# An antibody Fv against antibiotic biosynthesis monooxygenase

The binder covers a largely helical, charge-rich surface and some neighbouring strands of antibiotic biosynthesis monooxygenase from Peptoniphilaceae. The sequence shown may be one domain of the protein.

Target: MFLFNRKIFKEEDYKKALELIEELVKKSQAEKGCIVYKAFRDIDNKYGLCIYEEWDSKESLEAHQSTEHFKRIVPQISEIAYERSPLYRFEDLD

Starting Fv: VH: EVKLVESGGGLVKPGGSLKLSCAASGFTLSKYNMSWVRQTPEKRLEWVATIYYEGDSVYSLDSVKGRFTFFRDNARNTLYLQMSSLRSEDTAMYFCSRDEDKYSGDYWGQGTLVTVSS VL: DVLMTQTPLSLPVGLGDQASISCRSSQSVENDYGNTLLEWYLQKPGQSPKLLIYKASNRVSGVPDRFSGSGSGTDFTLKISRVEAEDLGVYYCFQTVTIRYTFGGGTKLEIK

Predicted starting complex, target first:
């Protein structure tokens, strides 16, 4: 199961957003069933950040949403994001 | 057995201070997010704060920011709420609760009453 | 802040009756992952609140199957198929989709 989202921040919030996302990535990568959890800079938007996620099962993704770091960090990111994409979800073509 | 016991409530005048305690037993406090929730005399429930166990982070109601300080003492397995500049609208029964996986339920203390009256 | 509006304020019932309690939120309580972060609590007289239902429809372990939650988006219902004396008290809905959590105003379930 593959997920992608993109968020844009105001200049004054960007350093905070980087700090929050850095911790979220580190702690999410340590979770059971996390295959990939990685953040990217948006090349076309100075204050845009993207997160790509890959989970081995629906159950592992559900467990991710119950973790301390998810409950603490994700709402803070959402509060300061001034523009957000939908959460895009994908599966393999094969 | 998980238990939470609040104490330290009482009658104070507006502008006063009070320190609430939430003694935890049956689990290691430092491994769980904790919350303070209050219930007004009108029986309305109001979430006050979440105290995260990672990073010593707290998120609280805007109306209590700068007046309420939240902290934990892991050696005593106790959560604290230091209240200052108390107002009449802070009058409530104050509960602490343990945030956890909702499948197995949640844990609340019995509450401690704070009355702010002139 | 997300406003949670419960109806009715008071619900008199006979034992064995069905009961239905409504909760409406001022905005969606569905997170980005498609989970509905809506909970139901019961507070019995003289007790602290106790969780009954999480994610709108999931019963906590040990909660009787006569309790059922339903709804999505902004409109939610708690149903009790056969009210027993132990079910009396005040029911609250609660959302955790935003960082500032909010409760409904409560619905008192009482004997008529």
């Amino acid at each position: 199961m593959f997920l992608f989202n993109r968020k844009i921040f105001k200049e004054e919030d960007y350093k905070k957003a980087l700090e929050l996302i850095e911790e979220l990535v580190k702690k999410s990568q340590a979770e059971k069933g996390c295959i990939v959890y990685k953040a990217f800079r948006d090349i076309d938007n100075k204050y845009g950040l993207c997160i790509y996620e890959e989970w081995d099962s629906k159950e592992s993704l559900e467990a991710h949403q119950s973790t301390e770091h998810f409950k603490r960090i994700v709402p803070q990111i959402s509060e300061i994001a001034y523009e957000r994409s939908p959460l895009y979800r994908f599966e393999d073509l094969d | 057995e998980v238990k939470l016991v609040e104490s330290g409530g009482g009658l104070v005048k507006p502008g006063g201070s009070l320190k609430l305690s939430c003694a935890a037993s049956g689990f290691t406090l430092s491994k769980y997010n904790m919350s303070w929730v209050r219930q007004t005399p009108e029986k309305r429930l109001e979430w006050v704060a979440t105290i995260y166990y990672e990073g010593d982070s707290v998120y609280s109601l805007d109306s209590v920011k700068g007046r309420f300080t939240f902290f934990r003492d892991n050696a005593r397995n106790t959560l604290y709420l230091q209240m200052s500049s108390l107002r009449s609208e802070d009058t409530a029964m104050y509960f602490c609760s343990r945030d956890e996986d909702k499948y197995s339920g949640d844990y609340w203390g019995q509450g401690t009453l704070v009355t702010v009256s002139s | 802040d997300v406003l949670m509006t419960q109806t009715p304020l008071s619900l008199p019932v006979g034992l064995g009756d069905q009961a239905s309690i409504s909760c409406r939120s001022s905005q969606s309580v569905e997170n980005d992952y498609g989970n509905t972060l809506l909970e139901w609590y019961l507070q019995k007289p003289g007790q602290s609140p106790k969780l009954l239902i999480y994610k709108a429809s999931n019963r906590v372990s040990g909660v009787p199957d006569r309790f059922s939650g339903s709804g999505s988006g902004t409109d939610f219902t708690l149903k009790i198929s056969r009210v027993e004396a132990e079910d009396l008290g005040v029911y609250y809905c609660f959302q955790t989709v935003t960082i500032r959590y909010t409760f409904g105003g409560g619905t008192k379930l009482e004997i008529k």

All structures and outcomes here are computed, and none has been confirmed by experiment. Binder residues are marked HC (heavy chain) or LC (light chain), and unmarked residues are the target's. Numbering runs sequentially along each chain. Each mutant is built on and compared with the incumbent, the best design so far.

## HC E54R and LC N31S

HC E54, in CDR-H2, forms a salt bridge with K27, packs against E68 and makes a backbone hydrogen bond with R72. LC N31, in CDR-L1, grazes Q65. Would this mutant bind better or worse than the incumbent?

Prediction: Far worse, with no reliable pose. Arginine would bring positive charge beside K27 and R72, a plausible cause, though the serine may contribute.

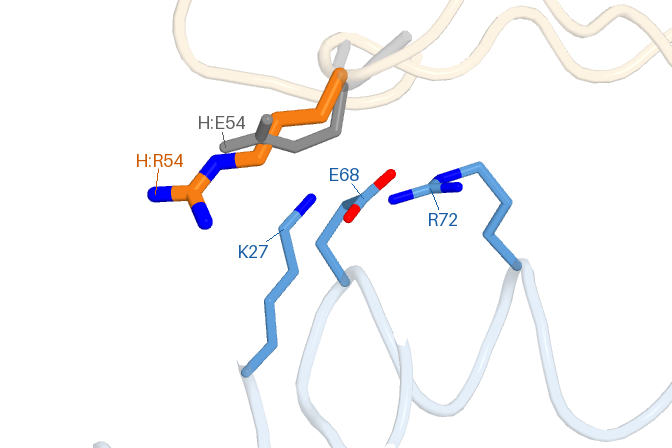
HC E54R overlaid on the incumbent's pose near K27, E68 and R72, with the old side chain gray, the new one orange and the target's residues blue. Throughout, dashed lines are the polar contacts of just the one model drawn; the discussion ignores those that don't recur across predictions.

## HC N33I and LC N31Q

HC N33, in CDR-H1, only brushes E68, as LC N31 does Q65. Does this pair improve binding, or is it a liability?

Prediction: It's a liability. The model settles on no pose, and such faint original contacts do not explain why.

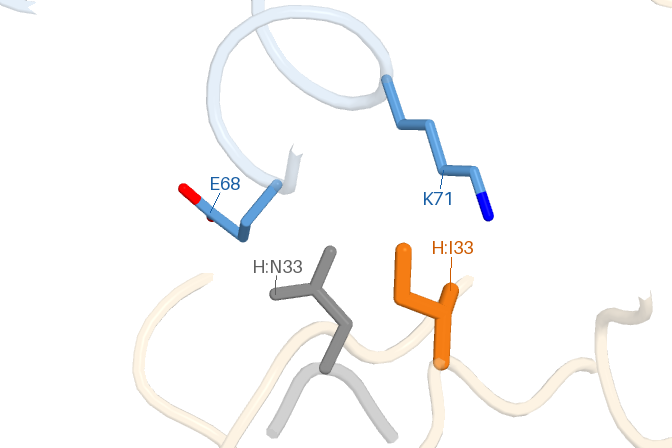
HC N33I with E68 and K71.

## HC Y52H and HC Y53L

In CDR-H2, HC Y52 lies against R72 and HC Y53 against E68. Tighter or looser binding after these replacements?

Prediction: Looser, and the pose is uncertain. Smaller side chains may cover the long arms of these charged residues less well.

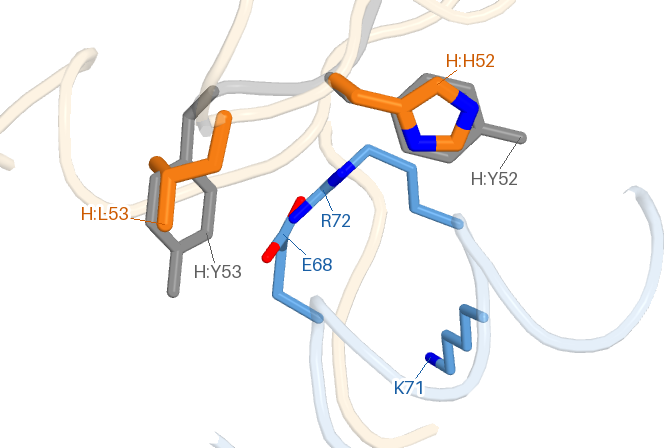
HC Y52H and HC Y53L with E68, K71 and R72.

## HC Y52L and LC Y33W

HC Y52 rests on R72. LC Y33, in CDR-L1, nestles among L3, L61, Q65, F70 and L87 and hydrogen-bonds to E53. How does this pair rate for binding?

Prediction: Very harmful, most likely. No dependable pose emerges. Tryptophan may be too bulky for a tyrosine's niche, and leucine offers R72 no aromatic face.

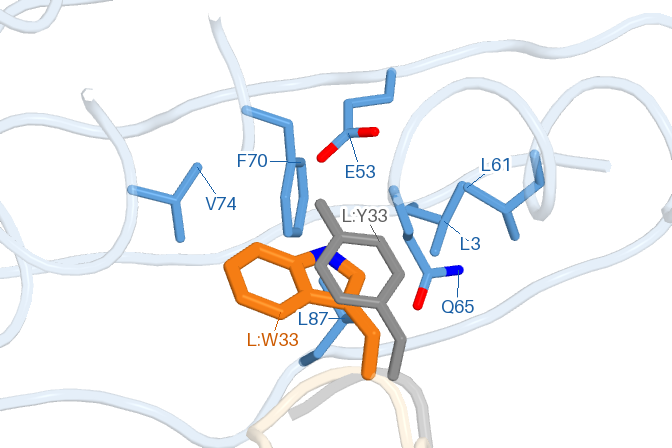
LC Y33W overlaid on the incumbent's pose among L3, E53, L61, Q65, F70 and L87.

## HC Y52W and LC Y33F

These tyrosines contact R72 and the niche by E53, respectively. With other aromatics swapped in, does the binder hold on any differently?

Prediction: Yes, it loses much of its hold and has no trustworthy pose. Phenylalanine lacks the hydroxyl that bonds to E53, though the larger tryptophan could also be responsible.

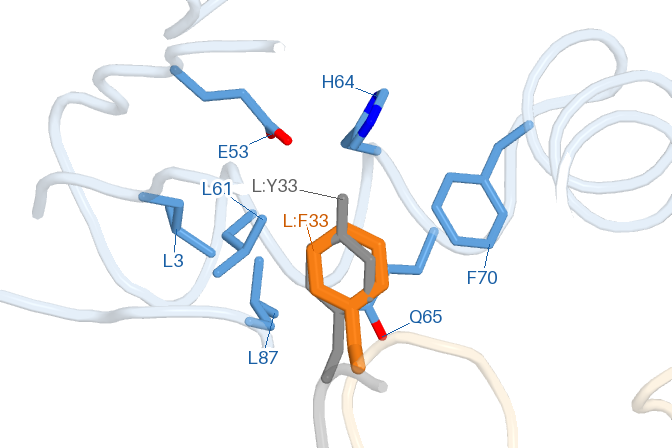
LC Y33F with E53, L61, Q65, F70 and L87.

## HC N33Y and LC D32E

HC N33 skims E68, while LC D32, in CDR-L1, lightly touches R84 and L87. Would this mutant bind better or worse?

Prediction: Worse, with its placement unresolved. Both side chains grow, so crowding is possible, but the contacts do not settle it.

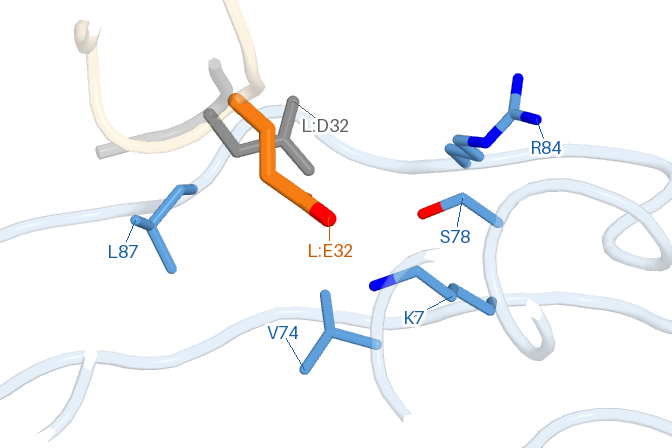
LC D32E with K7, R84 and L87.

## HC G55D and LC I99V

HC G55, in CDR-H2, has no stable contact. LC I99, in CDR-L3, leans on P75 and Q76. Do these replacements help binding, or are they a liability?

Prediction: They improve binding, and both carry forward. HC D55 packs against R72 and forms a salt bridge with it, which may outweigh the nearby like charges of E23 and E68. LC V99 keeps both contacts. K71 trades its salt bridge with HC D99 for backbone hydrogen bonds with HC E100 and HC D101.

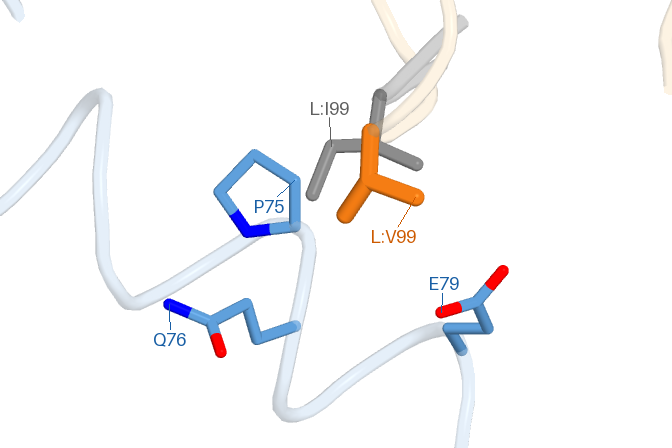
LC I99V with P75, Q76 and E79.

## HC Y52P and HC Y53H

HC Y52 now touches both E68 and R72, and HC Y53 lies against E68. Tighter or looser after this pair?

Prediction: Much looser. HC P52 retains only E68, HC H53 has no lasting contact, and HC Y59 loses its hydrogen bond to Q76. Losing both tyrosines probably weakens the loop's fit against the helix.

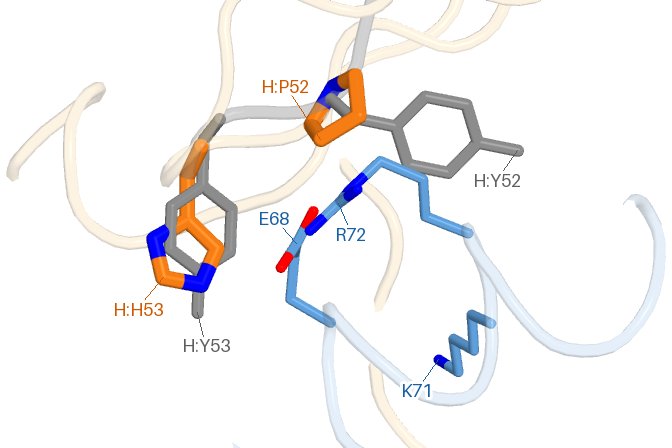
HC Y52P and HC Y53H with E68, K71 and R72.

## HC D55F and LC Y33F

HC D55 pairs with R72, and LC Y33 fills its niche, bonded to E53. How do two phenylalanines rate for binding?

Prediction: Very harmful, most likely, leaving no credible pose. Each removes a polar interaction, and either loss could matter.

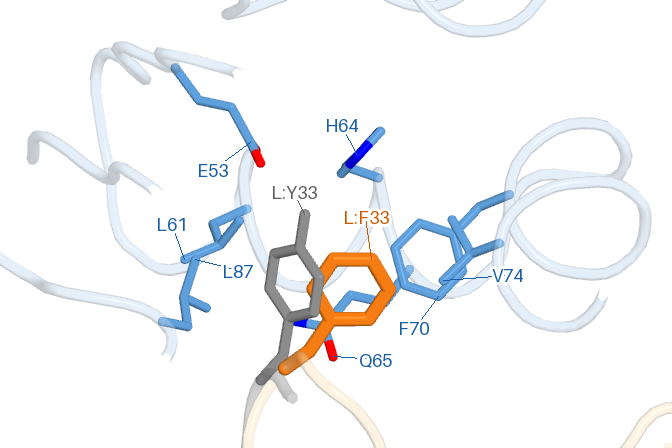
LC Y33F overlaid on the incumbent's pose near E53, L61, Q65, F70 and L87.

## HC E54D and LC D32E

HC E54 bridges to K27 and lies against E68, with a backbone hydrogen bond to it. LC D32 now forms salt bridges with K7 and R84. Does swapping these acids change the binder's hold?

Prediction: Yes, it weakens greatly, and the pose is unclear. Both charges are preserved, which suggests that reach matters at one or both positions.

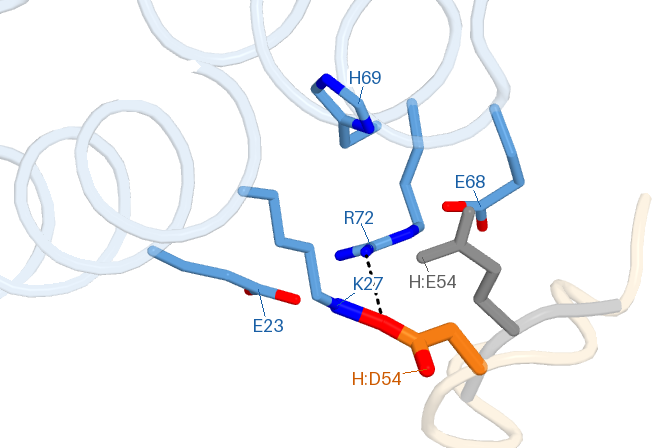
HC E54D with K27, E68, H69 and R72.

## HC E54K and LC N31M

HC E54 contacts K27 and E68, while LC N31 grazes Q65 and F70. Would this mutant bind better or worse than the incumbent?

Prediction: Far worse, without a convincing pose. Lysine cannot replace the salt bridge to K27 and may repel it, although methionine's part is unknown.

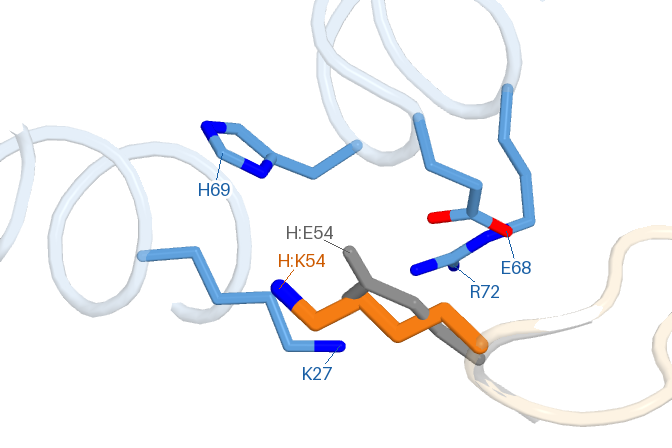
HC E54K overlaid on the incumbent's pose near K27, E68, H69 and R72.

## HC N33I, HC D101K, LC V97I and LC V99I

HC N33 brushes E68 and K71, and HC D101, in CDR-H3, has a backbone hydrogen bond with K71. In CDR-L3, LC V97 skims P75 and LC V99 rests on P75 and Q76. Is this set an improvement or a liability?

Prediction: It improves binding, and all four carry forward. HC I33 packs against E68 and K71, and HC K101 makes a backbone hydrogen bond with S66. LC I97 still only skims P75, while the restored LC I99 contacts Q76. HC Y53 gains a backbone hydrogen bond with E68, and HC D99 regains its salt bridge. Closer packing may help, but HC N33I also appeared in a weaker mutant and cannot take sole credit.

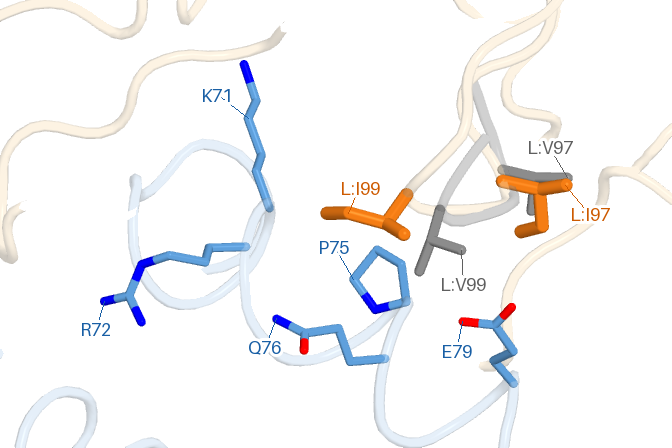
LC V99I and LC V97I with P75, Q76 and E79.

## HC D99G and LC V29L

HC D99, in CDR-H3, forms a salt bridge with K71. LC V29, in CDR-L1, makes no regular contact. Tighter or looser after these replacements?

Prediction: Tighter, so both join the incumbent. Neither new residue consistently touches the target, the salt bridge is gone, and LC Y33 stops packing against E53. The contacts do not explain the gain.

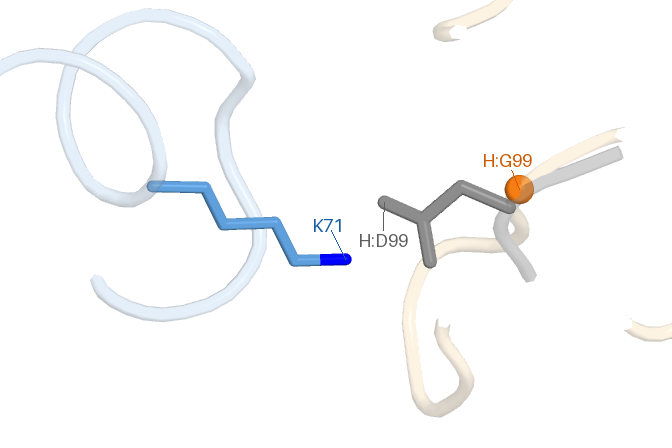
HC D99G with K71.

## HC Y59W and LC Y101H

HC Y59, in CDR-H2, lies against R72 and Q76 and hydrogen-bonds to Q76. LC Y101, in CDR-L3, has no steady partner. How does this pair rate for binding?

Prediction: Beneficial, most likely, and both are kept. HC W59 retains only the packing against Q76, and LC H101 still has no partner. The broader ring may cover Q76 better, though an indirect effect of the histidine is possible.

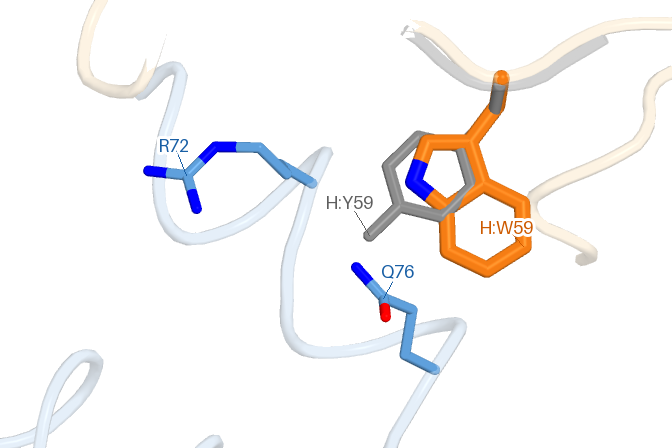
HC Y59W with R72 and Q76.

## HC Y52N and LC T98S

HC Y52 spans E68 and R72, while LC T98, in CDR-L3, just reaches P75. With these swapped in, does the binder hold on differently?

Prediction: Yes, far less well. HC N52 keeps only R72, which HC W59 now also touches, and LC S98 loses contact. Asparagine probably cannot match the tyrosine's coverage.

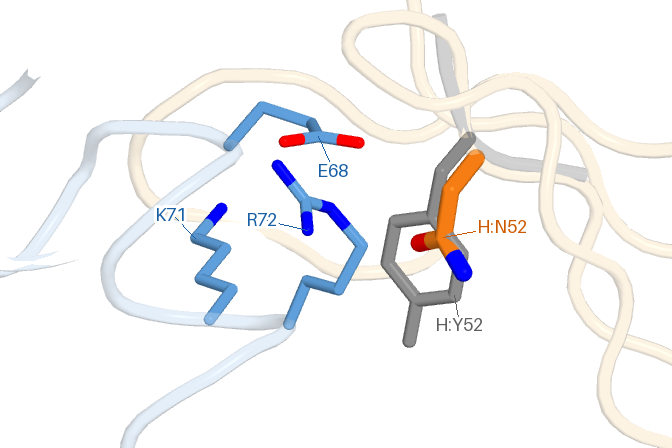
HC Y52N with E68, K71 and R72.

## LC N31Y and LC Y33R

LC N31 grazes Q65 and F70. LC Y33 bonds to E53 amid L61, Q65, F70 and L87. Would this mutant bind better or worse?

Prediction: Far worse. LC Y31 packs against F70 and V74, but LC R33 leaves the niche, making a backbone hydrogen bond with R89. Salt bridges from LC K55 to E62 and LC R100 to E79 disappear, suggesting that the light chain shifts once its anchor is lost.

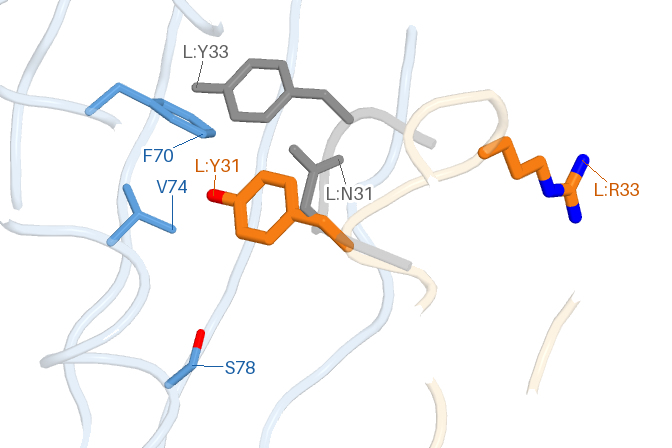
LC Y33R and LC N31Y near F70, V74 and S78, with the incumbent overlaid on the mutant's pose.

## HC D55E and LC N31Q

HC D55 pairs with R72 close to E23 and E68, and LC N31 brushes Q65 and F70. Does lengthening both improve binding, or is it a liability?

Prediction: It's a serious liability, and no firm pose remains. Glutamate may sit badly among the target's acids, but LC N31Q has now featured in two weaker mutants and is also suspect.

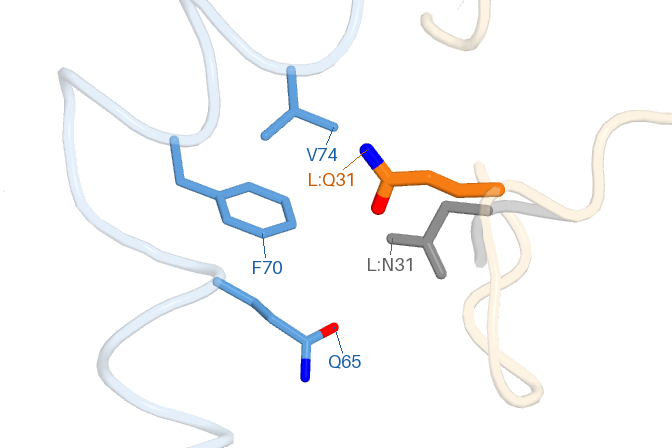
LC N31Q overlaid on the incumbent's pose near Q65, F70 and V74.

## The resulting design

The best design overall carries HC N33I, G55D, Y59W, D99G and D101K, with LC V29L, V97I and Y101H. It is predicted to bind far better than the start, through a confidently modelled interface.

Final Fv: VH: EVKLVESGGGLVKPGGSLKLSCAASGFTLSKYIMSWVRQTPEKRLEWVATIYYEDDSVWSLDSVKGRFTFFRDNARNTLYLQMSSLRSEDTAMYFCSRGEKKYSGDYWGQGTLVTVSS VL: DVLMTQTPLSLPVGLGDQASISCRSSQSLENDYGNTLLEWYLQKPGQSPKLLIYKASNRVSGVPDRFSGSGSGTDFTLKISRVEAEDLGVYYCFQTITIRHTFGGGTKLEIK

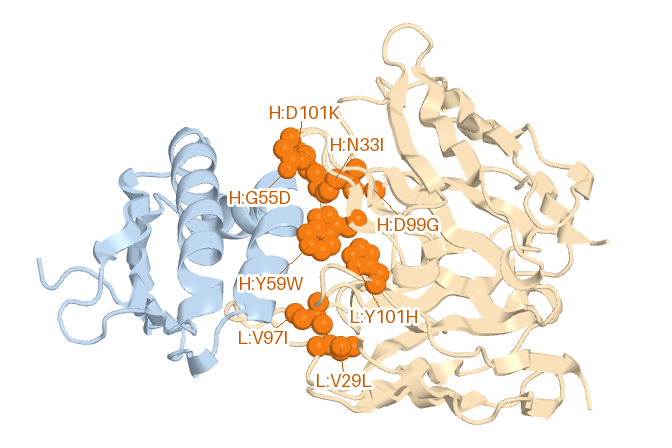
The final complex, with the target pale blue, the binder pale orange and side chains that differ from the start as orange spheres.

## What this target wants

The predictions favor tyrosine at LC 33, filling the niche of L61, Q65, F70 and L87 and bonding to E53. They also favor tyrosines at HC 52 and HC 53 over the helical face bearing E68 and R72. Beside these, glutamate at HC 54 pairs with K27 and R72, and aspartate at HC 55 with R72.

Hydrophobic HC I33 packs against E68 and K71, while HC W59 and LC I99 cover Q76. Salt bridges join LC D32 to K7, LC K55 to E62 and LC R100 to E79. CDR-H3 contributes backbone hydrogen bonds with S66 and K71, and the salt bridge from HC D99 appears dispensable.

The predictions argue against replacing those three tyrosines, putting positive charge at HC 54, or changing the length of the acids at HC 54, HC 55 and LC 32. Every mutant altering LC N31 also fares worse, despite its light contacts. Because replacements always come in groups, each single-position preference remains an inference.